# Editing a minibinder against a Streptomyces serine/threonine protein kinase

The surface the binder covered was a patch of strands and loops, offering exposed backbone, several glycines, hydrophobic side chains and scattered charges. It belonged to a Streptomyces serine/threonine protein kinase, possibly a single domain of it. All structures and binding effects here were computed rather than measured, and the predictions may be mistaken.

Target sequence: MGRRAAKPTRTKGPGHPGPGHPGRRLLVTGAALAGTLLLATGPAQATTANVGGQVGGSHTYYGTARTVTAEGSHIYLKADSGGIAMKAFWYKCSDRSTRGADREVGSGTRQRLGSGFKAGTVYCLGAAADVVSPNKISWRGTLDWNVFS

Starting binder sequence: MDYEEVRKKFDKYLKIQARLFKEYRRLRKAGLKGSEDYKKVRKKMKALNKAMNEFIKEYPFIPEEEEE

Here is the predicted structure of the unmutated complex.
Amino acid sequence: MGRRAAKPTRTKGPGHPGPGHPGRRLLVTGAALAGTLLLATGPAQATTANVGGQVGGSHTYYGTARTVTAEGSHIYLKADSGGIAMKAFWYKCSDRSTRGADREVGSGTRQRLGSGFKAGTVYCLGAAADVVSPNKISWRGTLDWNVFS
Amino acid sequence: MDYEEVRKKFDKYLKIQARLFKEYRRLRKAGLKGSEDYKKVRKKMKALNKAMNEFIKEYPFIPEEEEE
């Protein structure tokens, strides 16, 4: 019957995307979700998601929250913007000033956005592209976290 | 439609984005910011970006949406 979570189900399998941002203020929706606790203490599992977004010339802060569950693990992004230069970074969803440095990603090279994360860290992505405001471009990518390479 | 098919279609949009961006940069480097051609290319870029945004919200991407 229900799984357990009575509410909106939970996040699921690997690739754990956070669904919500309803409200925006809630910051982490979806995540914990859930769970509560299901933070597993089992073996760390790589997590991969196919993502896409739009970005302009100023830093865009995306609101999808994701949780690092593997202690000491890293975050990588391989993005494709069609050849237009683009930078990406991680940031702590609850505090934008806690963030990684910009990394160049629009060339299609898989880039490490950050390393050595503590399990339980809830992070969000951000990006900026080499375009003049108010123009925006679109990109897609593969995001890996809970990984060591 | 599975991810591979969606990705192939999105990549066609990326090629168009690249062509428009190349023309946009050419016009700026030629000092033609403000010309009718420049205005036209910017209009096409905005329309394409809107179409791509609508496409990104379709499965199987997980959309990255801006937080205010």

The 68-residue minibinder laid two helices against this patch and ran its tail along the target strand containing Tyr61. Each trial edited the incumbent, the best design so far, and was compared with it. Edited positions always belong to the binder.

## Trial 1: phenylalanine 10 to tyrosine, phenylalanine 21 to methionine

This pair was computed to be strongly unfavorable. In the first helix, Phe10 had rested against target Trp139 and Arg140, and Phe21 against target Ile84 and Val131. Replacing a rigid ring with flexible methionine may have loosened the latter patch, but the variant had no reliable bound structure to inspect.

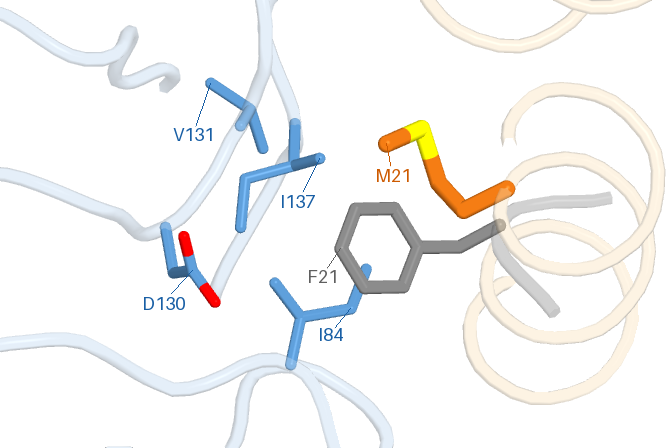
Phenylalanine 21 to methionine near target Ile84 and Val131, with the old side chain gray, the new one orange and target residues blue. Only one of the repeated predictions is pictured each time, with dashes for its possible hydrogen bonds; the text goes by what most predictions agree on, which may be fewer bonds.

## Trial 2: aspartate 11 to glutamate, glutamate 67 to glutamine

Conservative as they looked, these edits were computed to be very unfavorable. Asp11 had formed a salt bridge with target Arg140 while lying near the like-charged Asp80, and tail residue Glu67 had paired backbones with target Tyr61. The variant could not be placed confidently, leaving the cause unresolved.

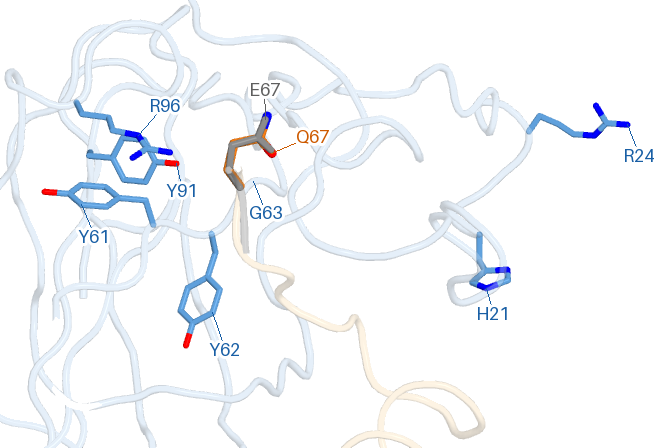
Glutamate 67 to glutamine near target Tyr61, Tyr62 and Gly63.

## Trial 3: leucine 14 to methionine, alanine 18 to valine

The computed effect was heavily unfavorable. Leu14 had lain against target Asp80, Ser81 and Gly82, with Ala18 just grazing Gly82. Longer or branched side chains may have crowded that stretch, although no trustworthy model of the complex emerged.

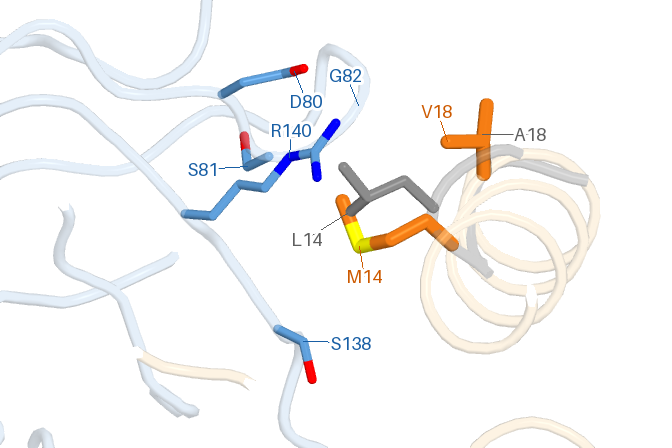
Leucine 14 to methionine and alanine 18 to valine beside target Asp80, Ser81 and Gly82.

## Trial 4: phenylalanine 10 to glycine, leucine 14 to tyrosine, alanine 18 to leucine, glutamate 68 to aspartate

Together these were computed to be strongly unfavorable, and the binding arrangement became uncertain. Glycine removed the ring beside target Trp139 and Arg140, while positions 14 and 18 grew bulkier beside target Gly82. Either could have hurt. Glu68 had only brushed target Arg96.

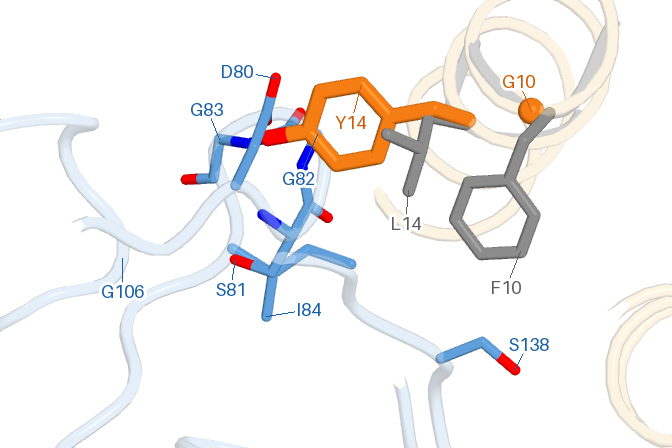
Leucine 14 to tyrosine and phenylalanine 10 to glycine, overlaid on the earlier pose, with target Asp80, Ser81, Gly82 and Ser138.

## Trial 5: tyrosine 3 to phenylalanine, isoleucine 56 to valine, isoleucine 62 to phenylalanine, glutamate 64 to aspartate

A large unfavorable change was computed. All four original residues had touched the target between Ala49 and Gly53, and Glu64 had also formed a salt bridge with target Arg66. Shorter aspartate might have struggled to reach that partner, but without a dependable structure this remained a guess.

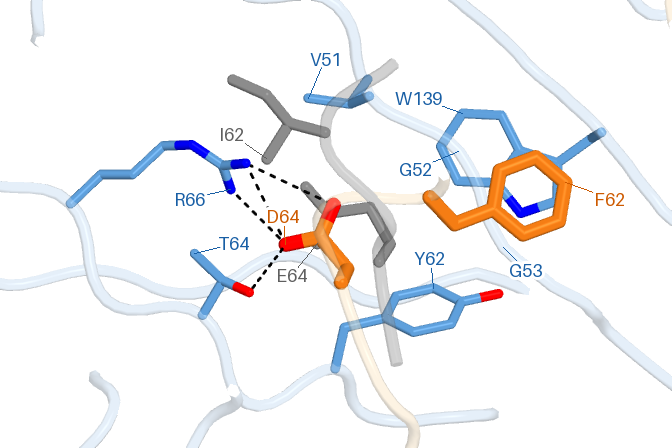
Glutamate 64 to aspartate and isoleucine 62 to phenylalanine near target Gly52, Tyr62 and Arg66.

## Trial 6: phenylalanine 10 to methionine, leucine 14 to glutamate, methionine 52 to leucine, glutamate 65 to aspartate

This set was computed to be markedly unfavorable, with no convincing bound model. Glutamate 14 put a negative charge where leucine had touched target Asp80, a plausible source of repulsion. The other edits altered residues contacting target Trp139, Ser138 and Gly63, and could also have contributed.

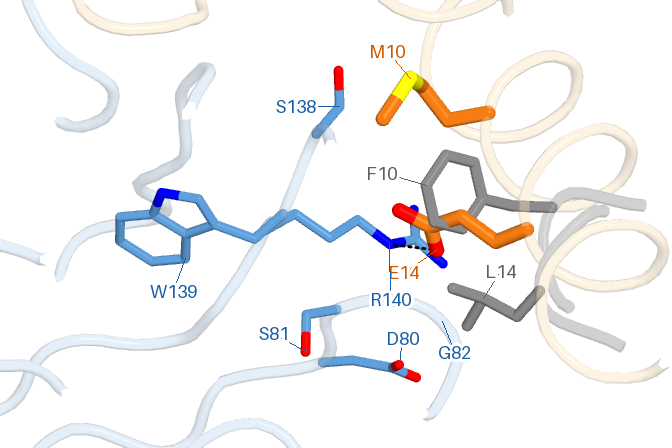
Leucine 14 to glutamate and phenylalanine 10 to methionine near target Asp80, Trp139 and Arg140.

## Trial 7: tyrosine 3 to serine, arginine 42 to threonine, glutamate 67 to leucine, glutamate 68 to isoleucine

The combination was computed to be highly unfavorable. Tyr3 had leaned on target Asn50 and Glu67 had bonded to the backbone of target Tyr61, while Arg42 and Glu68 made only marginal contact. The tail became greasier, but the variant's placement was too uncertain to explain the loss.

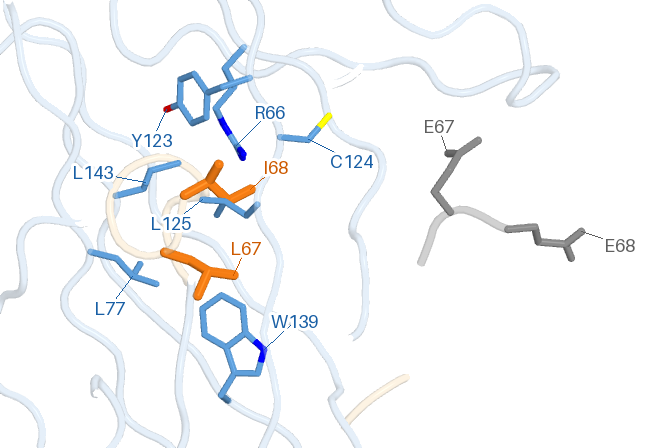
Glutamate 67 to leucine and glutamate 68 to isoleucine, overlaid on the earlier pose, with target Arg66, Tyr123 and Trp139.

## Trial 8: phenylalanine 10 to tryptophan, leucine 14 to tyrosine

These larger rings were computed to be strongly unfavorable. They sat one helical turn apart, where the original residues had met target Trp139, Arg140 and Asp80 through Gly82. Crowding was a reasonable inference, though no credible complex was obtained.

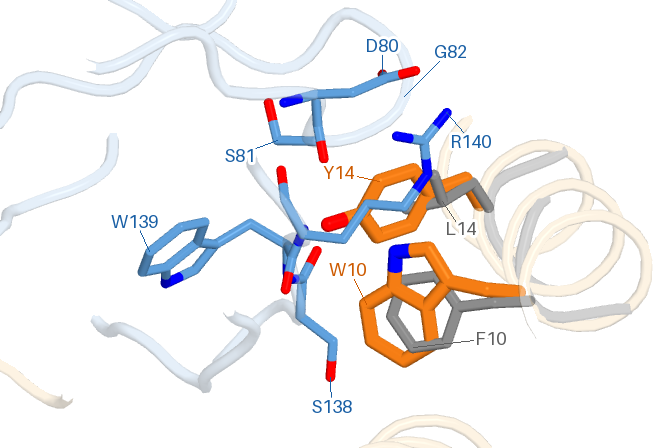
Leucine 14 to tyrosine and phenylalanine 10 to tryptophan, overlaid on the earlier pose, with target Ser81, Trp139 and Arg140.

## Trial 9: tyrosine 24 to phenylalanine, proline 63 to valine

The pair was computed to be strongly favorable and became the incumbent. Tyr24 had hydrogen-bonded to target Asn135, whereas Phe24 settled against target Pro134, a good partner for a nonpolar ring. In the tail, Pro63's backbone bond to target Thr64 gave way to Val63 lying over target Gly52 and Gly53. Valine suits extended backbone, which may have helped.

Binder Leu14 also gained contact with target Ser138 and Arg140, while Asp11 lost both its salt bridge and its proximity to target Asp80. Neither edit could be credited alone.

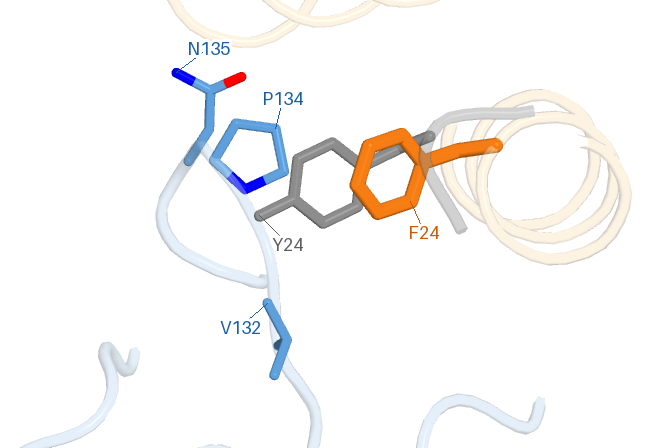
Tyrosine 24 to phenylalanine beside target Val132, Pro134 and Asn135.

## Trial 10: arginine 28 to tyrosine, arginine 42 to tyrosine

Against the new incumbent, this was computed to be very unfavorable. Arg28 had touched target Val132, but Tyr28 found no lasting partner. In the second helix, Tyr42 kept arginine's contact with target Pro134. Arginine's flexible reach may have suited this loop, though the contacts hardly explained so large a decline.

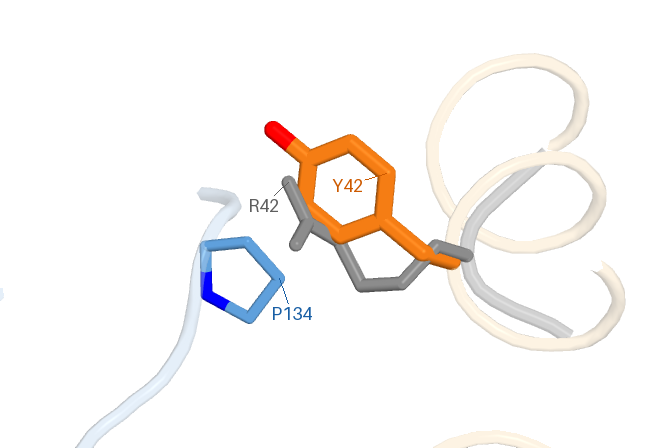
Arginine 42 to tyrosine beside target Pro134.

## Trial 11: tyrosine 3 to lysine, phenylalanine 21 to histidine, glutamate 65 to lysine, glutamate 68 to lysine

These edits were computed to be favorable, and all four were carried forward. His21 kept a ring against target Ile84 and Ser133, traded Val131 for Ile137, and added a hydrogen bond to Ser133. A polar ring plausibly suited this mixed surface.

Lys3 gave up tyrosine's bond to target Asn50. Lys65 lost a salt bridge to target Arg3 but stayed backbone-paired with Gly63, and Lys68's backbone bonded to target Arg96. Binder Asp11 regained its bridge to target Arg140. The individual contributions were not separable.

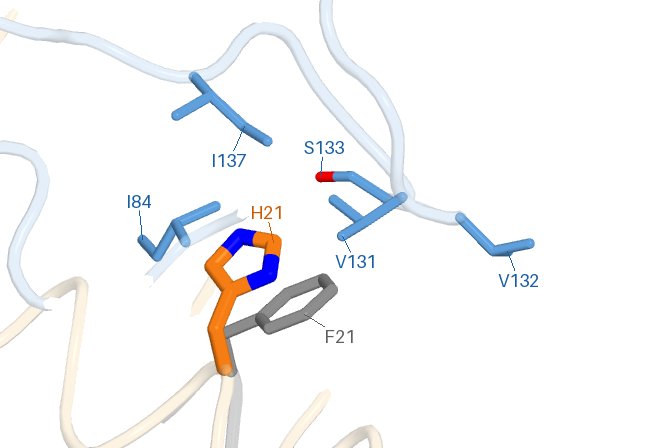
Phenylalanine 21 to histidine among target Ile84, Val131, Ser133 and Ile137.

## Trial 12: glutamine 17 to lysine, valine 63 to leucine

The computed result was unfavorable. Gln17 had nestled against target Ile84 and Ile137 while hydrogen-bonding to the Ser138 backbone; Lys17 touched only Gly82. Leu63 kept valine's contacts and added target Gln54. Losing a neutral amide that fitted between hydrophobic residues seemed the likelier cost, especially as binder Phe24 also left target Pro134.

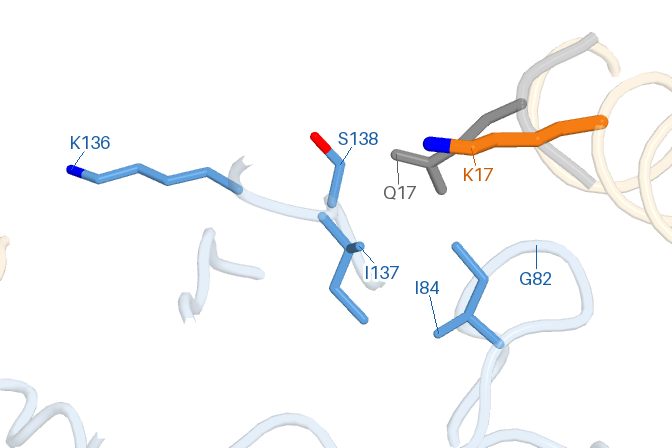
Glutamine 17 to lysine near target Gly82, Ile84, Ile137 and Ser138.

## Trial 13: arginine 7 to tryptophan, arginine 42 to aspartate, methionine 45 to histidine, glutamate 64 to valine

This group was computed to be sharply unfavorable. Trp7 removed a like-charge pairing with target Arg140, and Asp42 and His45 exchanged contact with target Pro134 for hydrogen bonds nearby. Val64 retained backbone pairing but lost glutamate's bond to target Thr64 and salt bridge to Arg66. The new hydrogen bonds apparently could not offset these losses.

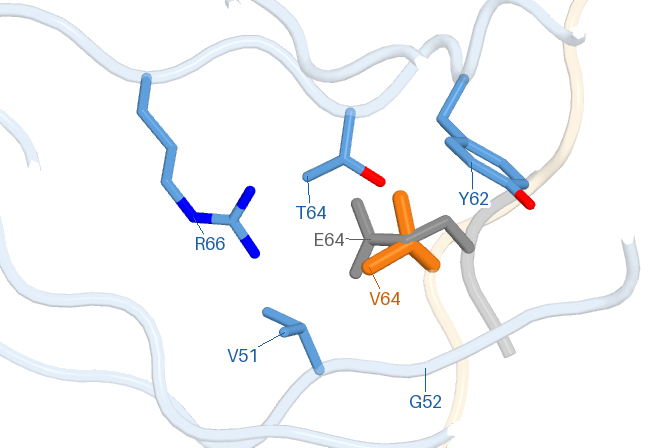
Glutamate 64 to valine near target Tyr62, Thr64 and Arg66.

## Trial 14: alanine 18 to glycine, arginine 25 to glutamine

A favorable effect was computed, making this the incumbent. Ala18 had pressed on target Gly82, while Gly18 only skimmed that loop. Gln25 hydrogen-bonded to the backbone of target Val132, where arginine had held no stable contact. Binder Leu14 gained target Ser81, although Glu66 lost its salt bridge to target Lys136. Extra room, the new bond or both may have helped.

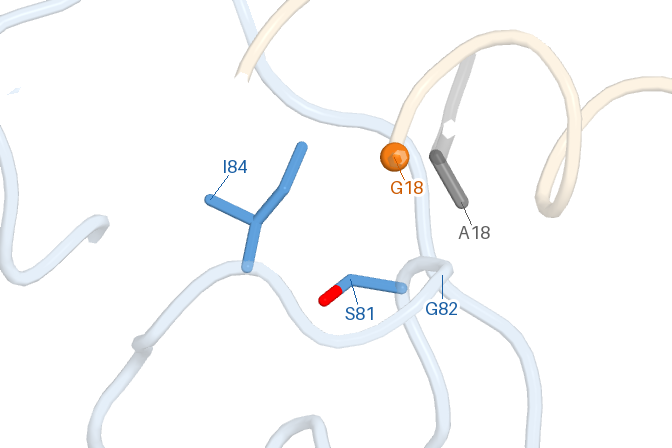
Alanine 18 to glycine facing target Ser81, Gly82 and Ile84.

## Trial 15: glutamate 64 to lysine, glutamate 66 to glutamine

Removing these acids was computed to be strongly unfavorable. Lys64 lost glutamate's links to target Gly52, Tyr62 and Arg66, scarcely reaching Thr64. Gln66 shifted from target Thr60 to Gly52, keeping Tyr62. Binder residues 65 and 67 also lost their backbone pairing, suggesting that charge reversal near target Arg66 had dislodged the tail.

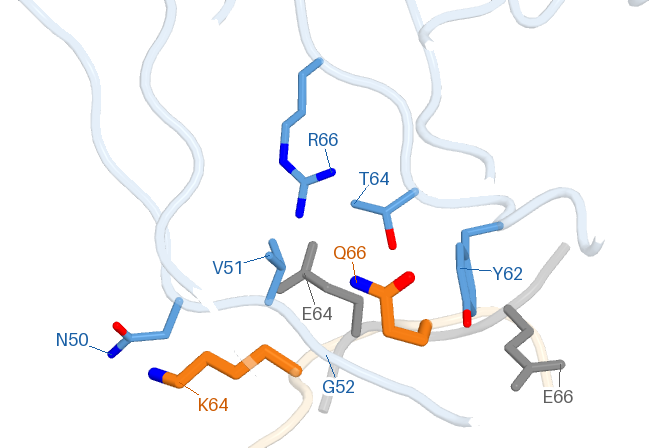
Glutamate 66 to glutamine and glutamate 64 to lysine, with the old binder overlaid on the new pose, near target Tyr62, Thr64 and Arg66.

## Trial 16: glycine 18 to threonine, lysine 46 to histidine

These were computed to be unfavorable. Thr18 touched target Gly82 and bonded to its backbone, but binder Leu14 lost target Ser81 and Trp139. Position 46 remained only marginally in contact with target Asn135. Threonine's bulk may have propped the helix away, costing more than its bond provided.

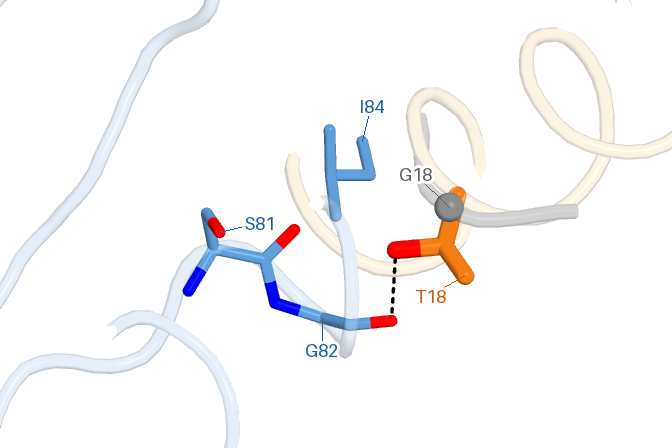
Glycine 18 to threonine beside target Ser81, Gly82 and Ile84.

## Trial 17: phenylalanine 10 to tyrosine, lysine 68 to leucine

The pair was computed to be roughly neutral, so the incumbent stayed. Tyr10 remained against target Arg140 and exchanged contact with Ser138 for a bond to the Trp139 backbone. Leu68 met target Arg96 more fully, while binder Ile62 lost Arg140. Tyrosine's tolerance here cast suspicion on Met21 in trial 1, although the background differed.

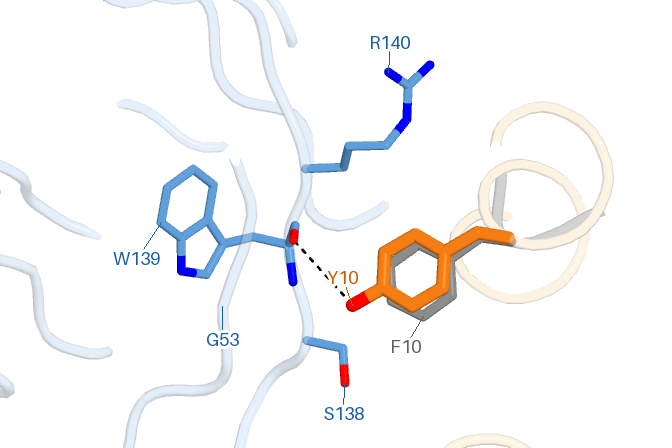
Phenylalanine 10 to tyrosine near target Ser138, Trp139 and Arg140.

## Trial 18: valine 63 to threonine, lysine 68 to glutamate

Little change was computed, and neither edit was kept. Thr63 covered target Gly52 and Gly53 as valine had, consistent with their similar branched shapes. Position 68 hardly engaged target Arg96 with either charge, which probably explained its indifference.

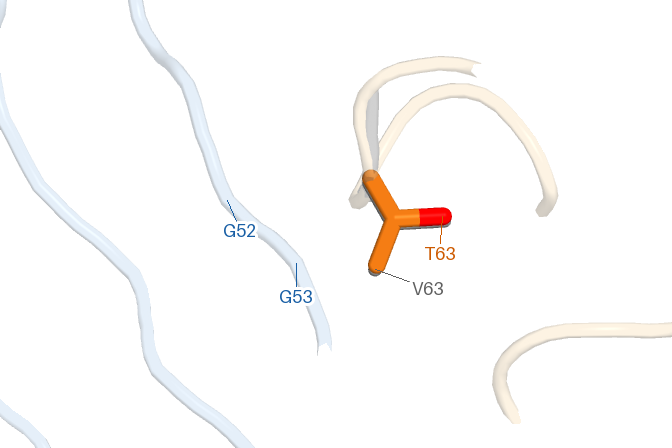
Valine 63 to threonine over target Gly52 and Gly53.

## Trial 19: phenylalanine 10 to tyrosine, glutamate 67 to arginine

This too was computed to be about neutral, leaving the incumbent in place. Tyr10 again bonded to the target's Trp139 backbone. Arg67 preserved pairing with target Tyr61 and added hydrogen bonds to Tyr91 and the Cys93 backbone, but approached positively charged Arg96. Repulsion may have cancelled the gains.

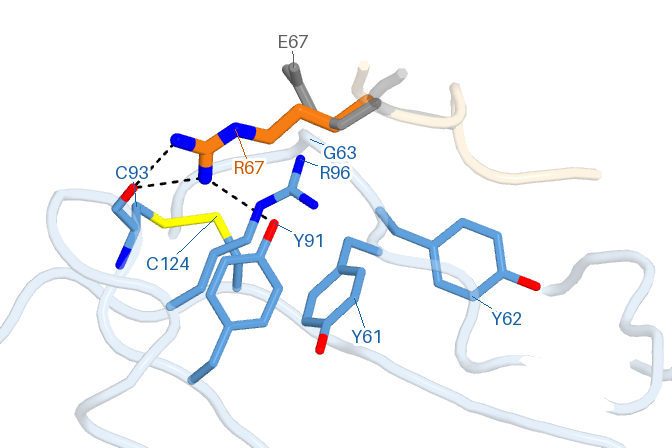
Glutamate 67 to arginine near target Tyr61, Tyr91, Cys93 and Arg96.

## The best design and what the target wanted

The best design came from trial 14 and included the edits of trials 9 and 11. It was computed to be far more favorable than the start, with a confidently modelled interface.

Final binder sequence: MDKEEVRKKFDKYLKIQGRLHKEFQRLRKAGLKGSEDYKKVRKKMKALNKAMNEFIKEYPFIVEKEEK

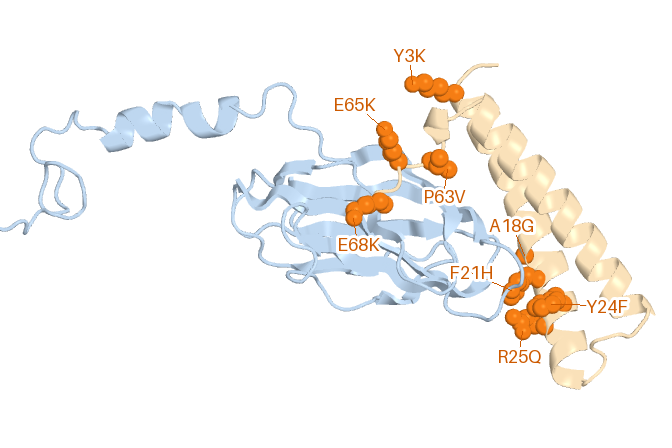
The final complex, with the target pale blue, the binder pale orange and side chains differing from the start as orange spheres.

Because every trial combined edits, the preferences remained inferences. Along the binder's first helix, the predictions favored phenylalanine or tyrosine at 10 and aspartate at 11 against target Arg140, leucine at 14, and glutamine at 17 between target Ile84 and Ile137. They favored minimal bulk at 18, histidine at 21 near target Ser133, phenylalanine at 24, and glutamine at 25 for the target's Val132 backbone. Arg28, Arg42 and Met45 completed the binder's cover of target Val132 and Pro134.

In the tail, the predictions favored valine or threonine at 63 over the target's glycines, glutamate at 64 facing target Arg66, and intact backbone pairing at 64, 65 and 67. Position 68 tolerated varied side chains.

The predictions argued against crowding target Gly82, putting lysine at binder position 17, or removing the acid at 64. Added hydrogen bonds were no guarantee of better predicted binding, particularly when existing packing was lost.